# Designing a minibinder against a Rickettsia RNA methyltransferase

A tyrosine projects from a helix near the C-terminus of the target, an RNA methyltransferase from Rickettsia. The starting binder, 63 residues with three helices, meets this tyrosine with its first and third helices. Nothing here has been tested at the bench: the structures and all effects on binding are computed predictions.

Target sequence: MSRNQKHPGSKDLSMPIIILVEPQMGENIGATARAMKNFNASELRIVTPRDGWPNKQARSVAVSAIDIIDDAKIYDSLEASIEDIDYLYATTVASRNINKDYVLSENLSQDCPAGLKVGIMFGRENCGLQNREITYAHKIININTGDFNSLNIAQSVIIICYELRQFGIRDKKK

Starting binder: MSRRPRTEAERRAVDREVGRMLVAILKEFGNDPGNDLDDALRTLIRRTEDPDVREELEELLRR

Structure prediction before any mutation:
Amino acid sequence: MSRNQKHPGSKDLSMPIIILVEPQMGENIGATARAMKNFNASELRIVTPRDGWPNKQARSVAVSAIDIIDDAKIYDSLEASIEDIDYLYATTVASRNINKDYVLSENLSQDCPAGLKVGIMFGRENCGLQNREITYAHKIININTGDFNSLNIAQSVIIICYELRQFGIRDKKK
Amino acid sequence: MSRRPRTEAERRAVDREVGRMLVAILKEFGNDPGNDLDDALRTLIRRTEDPDVREELEELLRR
């Protein structure tokens, strides 16, 4: 059955769908798109952006990633944005009193289920995700040692995409 | 350049170190609008003394 070489290698690691929940600054959205483009992550979903959509600043900052901004999917609710997600991660800035499994970003590549549609949601610049929103996730990602407060949204996307792209990089090297 | 293929454990160790270095350098950059991935990688390549880490950073930059 596994004699078909194309099957295991024809679907390289699928990069996650990046979901921004109520992002406030267009600059952060544009920088997120640039980070995604660097790692061949292509699908951006945005839930109720504060300044509305289209966002001129997001498009301007996106530069070479303008296609990600132009193709971004806009949602009126978190529930709509994750309806087709098979496995959802939430990101948090600090430890929360929430009874839910955690994974350090450095272990994300081993944790992430292969062959599923994976989403990763990022919260508002100032207050992150609400506890109610985190409840929808299967797991919570802590970046590095859990000190999320010193990274902006786009930087967090860089780290997470890097950790998840490791499977694709290793497969190509072999 | 490594003369033999790294083991899976060695590869994972290098990848973890690169990941930690990226977090550290991005924290240094803060909210500077010029802090993109390529700038972070170039800075780390200049700073690292580990040839295996440098090789992985250089490959990441070439993607």

Each variant changes the best binder so far, called the baseline, and is compared with it.

1. What happens when Asp15 changes to Arg in helix 1 and Arg63 to Asn at the C-terminus? The variant scores above the starting design and becomes the baseline. Position 15 keeps its backbone hydrogen bond to target Tyr162 and trades a salt bridge with target Arg170 for packing against Gln166. The shorter Asn63 only grazes target Asn38, where arginine made a hydrogen bond. Either change could account for the gain.

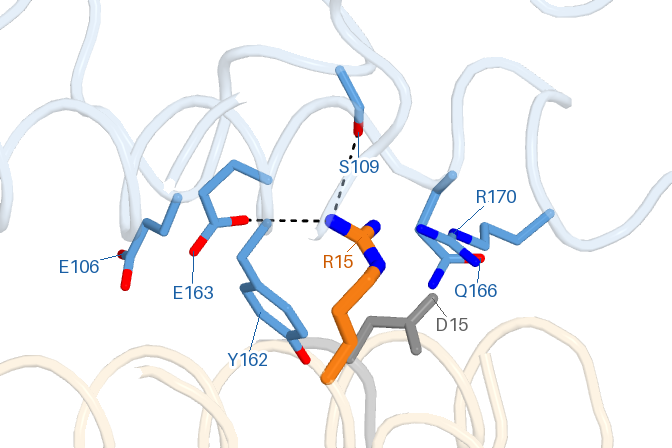
Asp15 to Arg, with the old side chain gray, the new one orange and target residues, including Tyr162, Gln166 and Arg170, blue. Dashes in these pictures mark polar contacts in a single prediction; the text counts only contacts that most of the models share.

2. How does helix 1 respond to Arg15 to Trp with Arg20 to Tyr? This pair scores far below the baseline. The variant cannot be placed reliably on the target, so its contacts are unknown. Both changes replace a flexible, charged side chain with a ring, and tyrosine cannot reproduce the salt bridge from Arg20 to target Glu106.

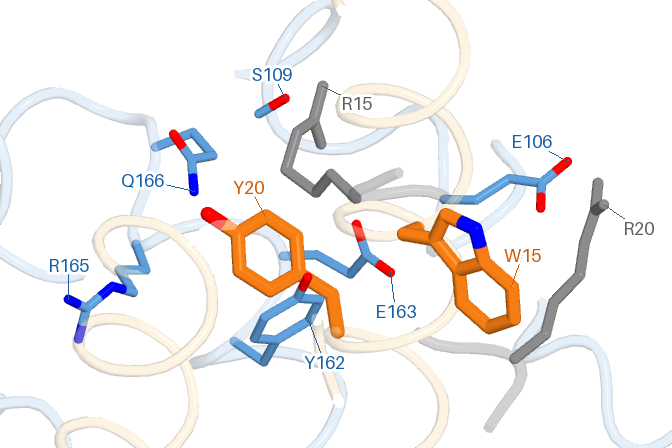
Arg15 to Trp and Arg20 to Tyr, overlaid on the earlier pose near target Glu106, Tyr162 and Gln166.

3. What about Arg15 to Lys with Leu22 to Phe, also in helix 1? The variant scores far below the baseline, and its placement is uncertain. Both original residues contact target Tyr162. Lysine keeps the charge but offers fewer hydrogen bonds, while phenylalanine may crowd the tyrosine; their effects cannot be separated.

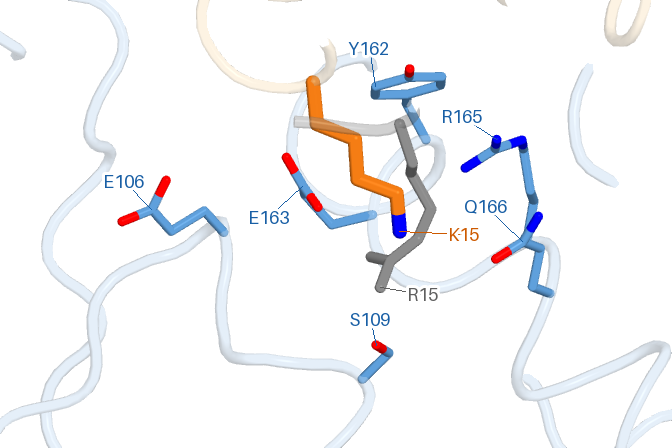
Arg15 to Lys, with target Tyr162, Glu163 and Gln166.

4. What follows from Arg20 to Tyr together with Pro33 to Glu in helix 2? The combination scores far below the baseline. Tyr20 gives up the salt bridge to target Glu106 and merely brushes Asn144. Position 33 has no lasting target contact in either form. The lost charge pair is a plausible cause, though replacing proline could also affect the binder's fold.

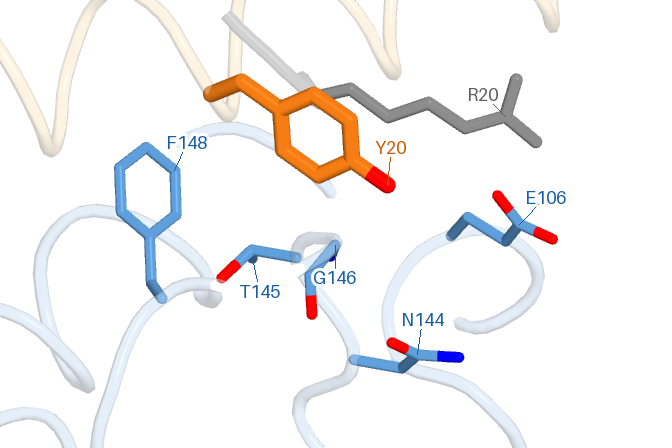
Arg20 to Tyr, with target Glu106 and Asn144.

5. How do Leu22 to Met in helix 1 and Leu60 to Met in helix 3 fare? They score far below the baseline, with no dependable bound arrangement. Both leucines rest against target Tyr162, and Leu60 also meets target Arg165. Methionine is hydrophobic too, but its flexible, unbranched chain may fit this surface less well.

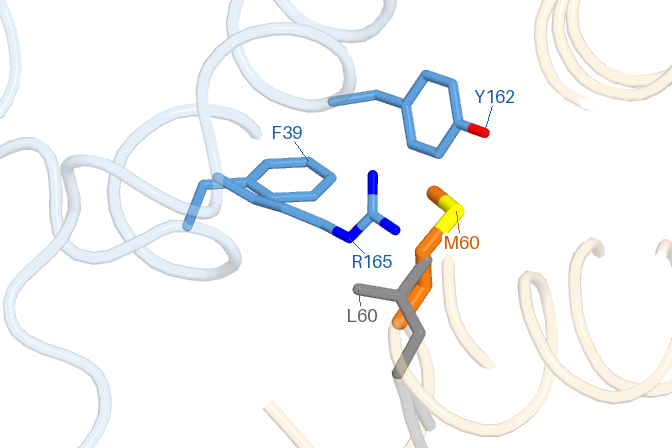
Leu60 to Met, with target Phe39, Tyr162 and Arg165.

6. What do Arg15 to Phe and Lys27 to Phe do in helix 1? The variant scores below the baseline. Phe15 adds packing against target Tyr162 and Glu163. Phe27 loses a hydrogen bond to the backbone of target Thr145 and spreads onto Phe148, Ser150 and Leu151. The binder shifts, forming salt bridges to target Glu163 and Arg165 while Arg20 loses its bridge to Glu106. Broader contact need not mean stronger predicted binding.

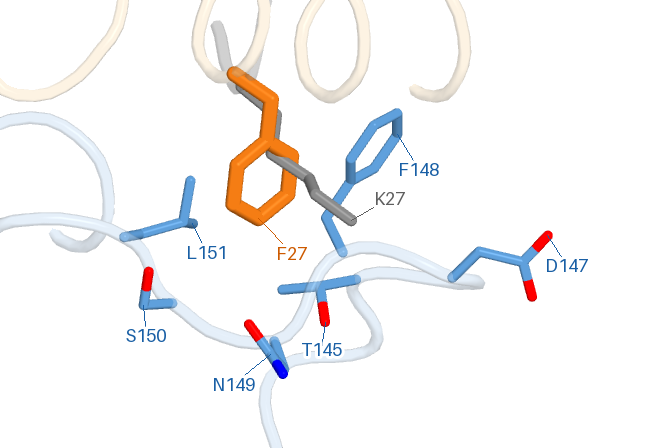
Lys27 to Phe, with target Thr145, Phe148, Ser150 and Leu151.

7. What is the effect of Leu26 to Ile, late in helix 1? This change alone scores far below the baseline and leaves the binder's position unresolved. Leu26 nestles against target Gln155, Ile158 and Ile159. Isoleucine is the same size but branches nearer the backbone, suggesting that shape or helix preference matters here.

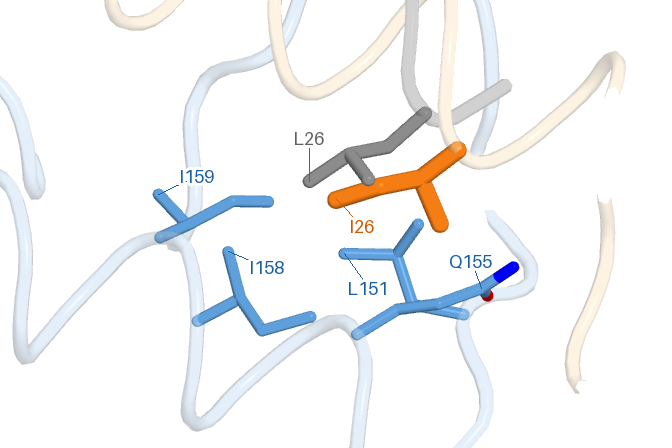
Leu26 to Ile, with target Gln155, Ile158 and Ile159.

8. How does Val23 to Leu, one helical turn earlier, compare? It scores far below the baseline. Leucine keeps valine's contacts with target Thr145 and Ile159 and also reaches Leu151. However, binder Arg20 loses its salt bridge, and Lys27 swaps its hydrogen bond to target Thr145 for packing against Phe148. The added bulk may disturb these neighbours.

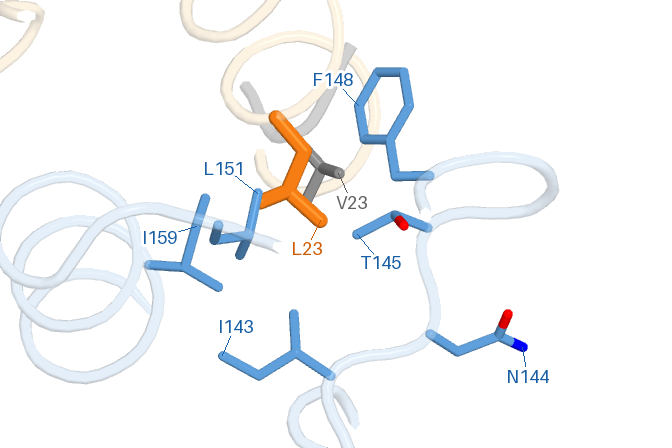
Val23 to Leu, with target Thr145, Leu151 and Ile159.

9. And Val23 to Thr? The variant scores below the baseline. Threonine stays against target Thr145 but loses contact with Ile159. It resembles valine with a hydroxyl in place of a methyl group, so this position appears to favor a side chain that is both compact and nonpolar.

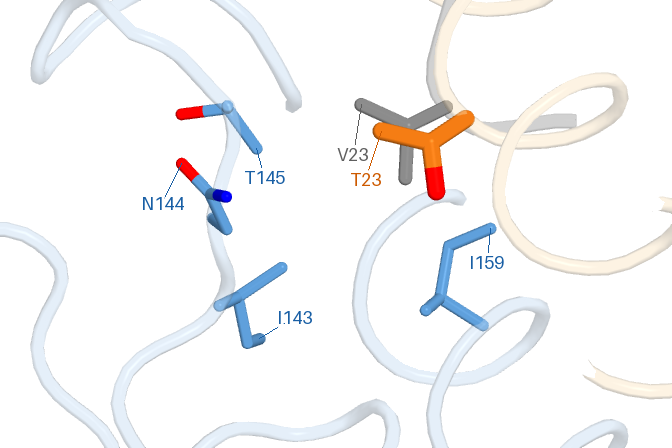
Val23 to Thr, with target Thr145 and Ile159.

10. What does Glu56 to Leu do in helix 3? It scores above the baseline and is carried forward. Both side chains only skim target Tyr162, so direct contact does not explain the gain. Elsewhere, binder Glu59 gains a salt bridge with target Arg165, and Lys27 loses its hydrogen bond to target Thr145. Removing a nearby negative charge may help Glu59 reposition.

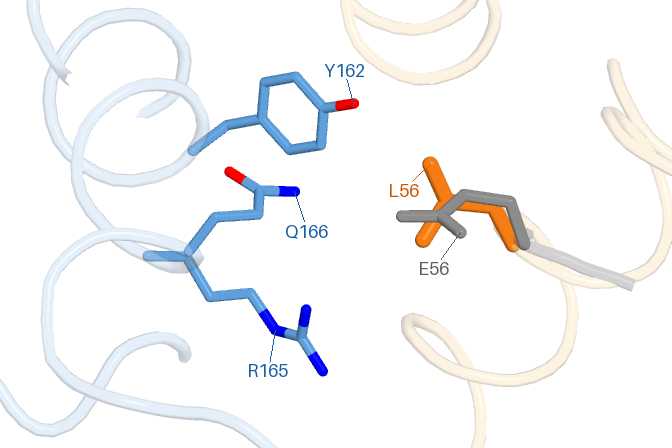
Glu56 to Leu, with target Tyr162, Arg165 and Gln166.

11. How does helix 2 respond to Pro33 to Ser with Leu37 to Ser? The pair scores far below the baseline, and no reliable complex emerges. Pro33 has only glancing target contacts, whereas Leu37 lies against target Asn38, Phe39 and Ile158. A small, polar serine probably cannot cover that patch, though the proline change may contribute.

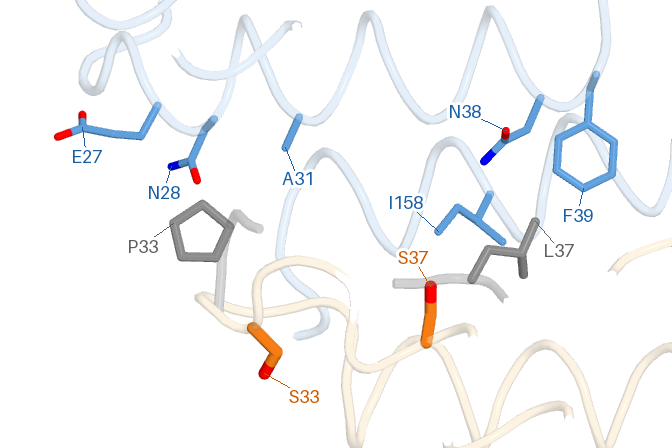
Leu37 to Ser and Pro33 to Ser, overlaid on the earlier pose near target Asn28, Ala31, Asn38, Phe39 and Ile158.

12. What comes of Gly19 to Tyr in helix 1 with Leu60 to Met? The variant scores far below the baseline, without a trustworthy pose. Gly19 sits close to target Ile159, Tyr162 and Glu163, where a rigid ring may not fit. Yet Leu60 to Met also appears in variant 5, so altered packing against target Tyr162 could equally be responsible.

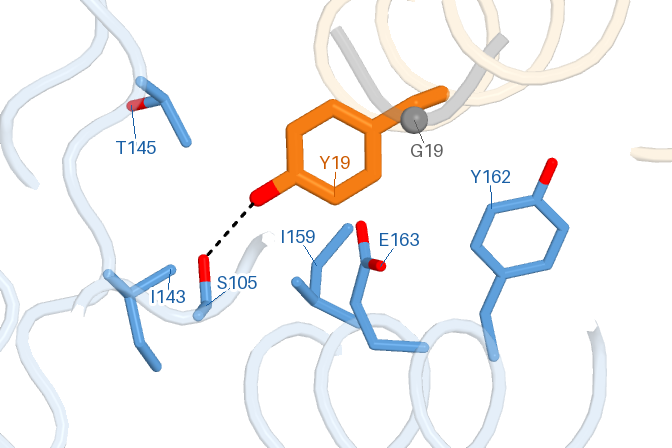
Gly19 to Tyr, with target Ile159, Tyr162 and Glu163.

13. How does Leu26 to Ile fare now that Leu56 is present? It again scores far below the baseline. This time Ile26 is modelled with leucine's partners, target Gln155, Ile158 and Ile159, while binder Asn63 loses a hydrogen bond that the baseline makes to the backbone of target Asn38. These contacts hardly explain so large a drop.

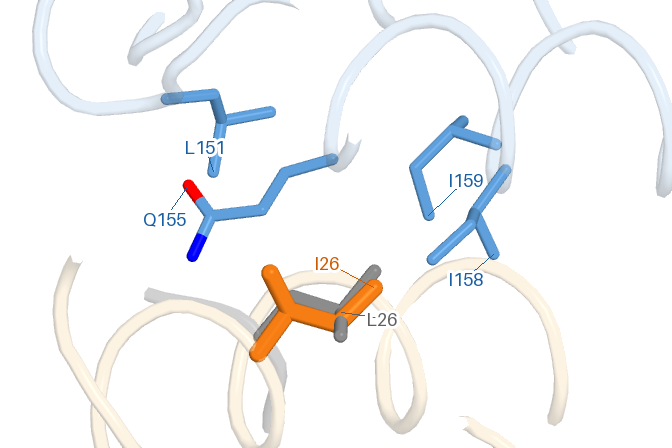
Leu26 to Ile, with target Leu151, Gln155, Ile158 and Ile159.

14. What happens with Arg11 to Tyr in helix 1 and Asn63 to Arg, its starting identity? The variant scores above the baseline and replaces it. Arg11 had no stable contact, but Tyr11 hydrogen-bonds to target Gln166 and the Phe167 backbone and lies against Ile169 and Arg170, a setting suited to a ring with a polar tip. Arg63 adds packing and another hydrogen bond at target Asn38. The binder shifts, and its N-terminal loop engages target Ile169 and Lys174, while binder Arg20 and Glu59 lose their salt bridges. Neither change can be credited alone.

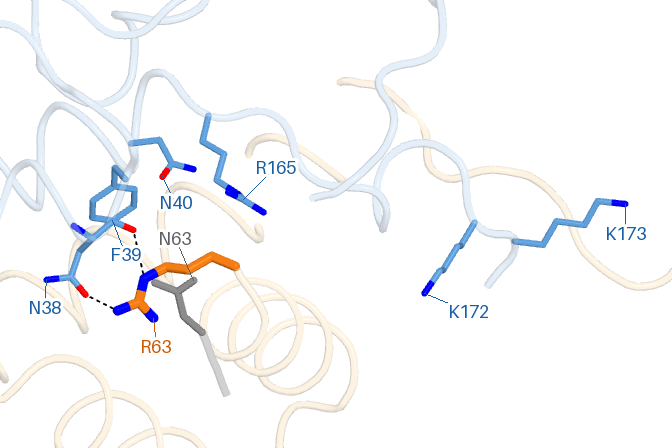
Asn63 to Arg, with target Asn38, Phe39 and Arg165.

15. What about Arg12 to Tyr, the next residue along? It scores about level with the baseline and is not kept. A hydrogen bond to target Asn107 gives way to one with Arg170 and packing against Gln110, while binder Arg4 loses its backbone pairing with target Lys174. Gains and losses seem to cancel.

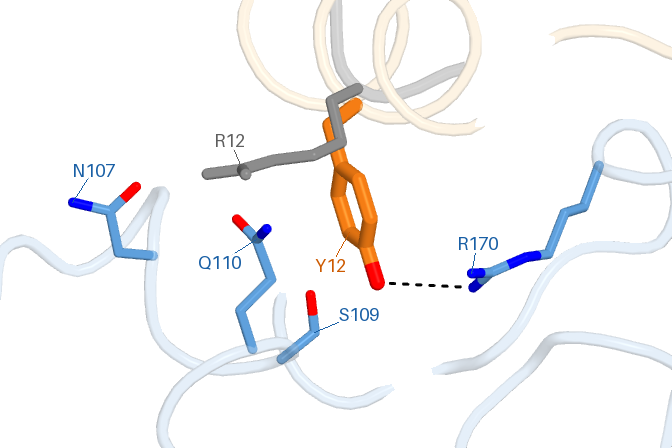
Arg12 to Tyr, with target Asn107, Gln110 and Arg170.

16. How do Arg3 to Gln in the N-terminal loop and Val18 to Thr in helix 1 compare? Together they score much like the baseline, which stays. Gln3 keeps contact with target Lys174, adding a hydrogen bond to its backbone and packing against Lys173. Thr18 meets target Tyr162 as valine did, perhaps because their shapes are similar.

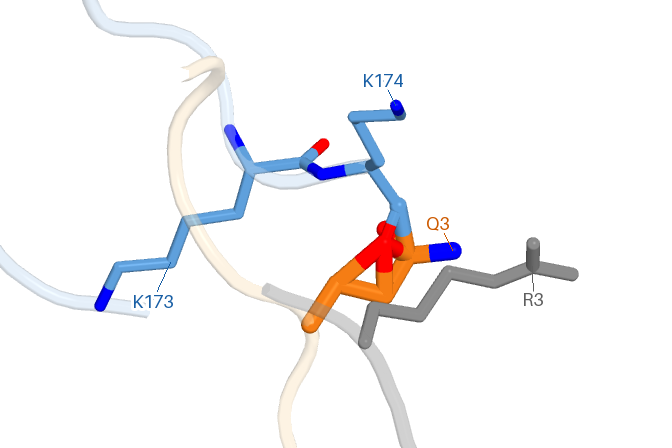
Arg3 to Gln, with target Lys173 and Lys174.

17. What is the effect of Val14 to Thr in helix 1? The variant scores about the same, leaving the baseline in place. A faint contact with target Ile169 disappears, and binder Asp52 gains a salt bridge with target Lys174. Position 14 appears peripheral to the interface.

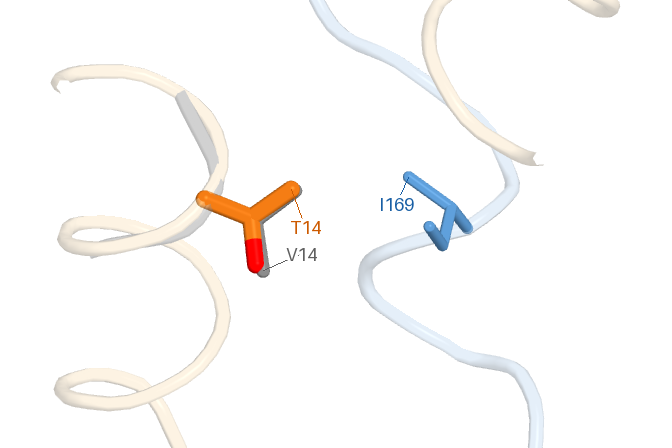
Val14 to Thr, with target Ile169.

18. What follows from Arg6 to Trp in the N-terminal loop with Gly19 to Lys? The pair scores roughly even with the baseline and is not adopted. Trp6 still touches target Ile169 but loses arginine's hydrogen bonds to the target backbone. Lys19 forms a salt bridge with target Glu163, hydrogen-bonds to Ser105 and lies along Ile159. The binder shifts and its loop loses contacts with target Lys174, possibly offsetting those gains.

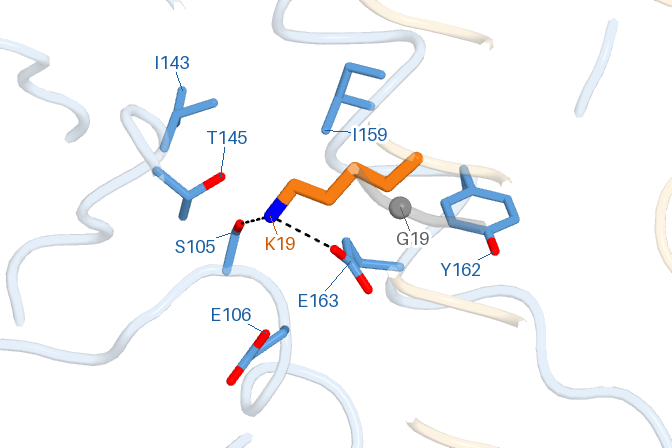
Gly19 to Lys, with target Ser105, Ile159 and Glu163.

The best design is variant 14, which scores far above the start and has a confidently predicted interface. Its net changes are Arg11 to Tyr, Asp15 to Arg and Glu56 to Leu.

Final binder: MSRRPRTEAEYRAVRREVGRMLVAILKEFGNDPGNDLDDALRTLIRRTEDPDVRELLEELLRR

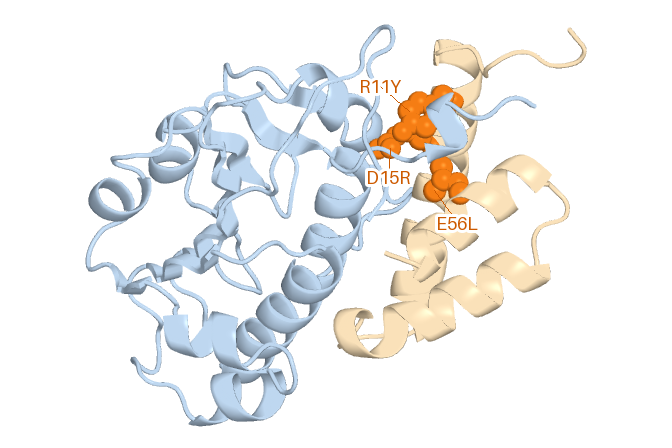
The final complex, with the target pale blue, the binder pale orange and side chains that differ from the start as orange spheres.

The predictions favor a binder that surrounds target Tyr162 with aliphatic side chains: Val18 and leucines at 22, 56 and 60. Beside these, they favor compact, nonpolar Val23 against target Ile159, Leu26 against Gln155, Ile158 and Ile159, and Leu37 against Asn38 and Phe39.

Around this core, the favored design uses side chains that can both pack and hydrogen-bond. Binder Tyr11 reaches the target stretch from Gln166 to Arg170, Arg15 pairs with target Glu163 and the nearby backbone, and Arg63 meets target Asn38. Binder positions 3, 6, 12, 14 and 18 appear more tolerant, and 19 can accommodate lysine in the pairing tried.

The predictions argue most directly against isoleucine at 26 and leucine or threonine at 23. On the evidence of paired changes only, they also disfavor aromatics or lysine at 15, tyrosine at 19 or 20, and replacing the leucines at 22, 37 or 60.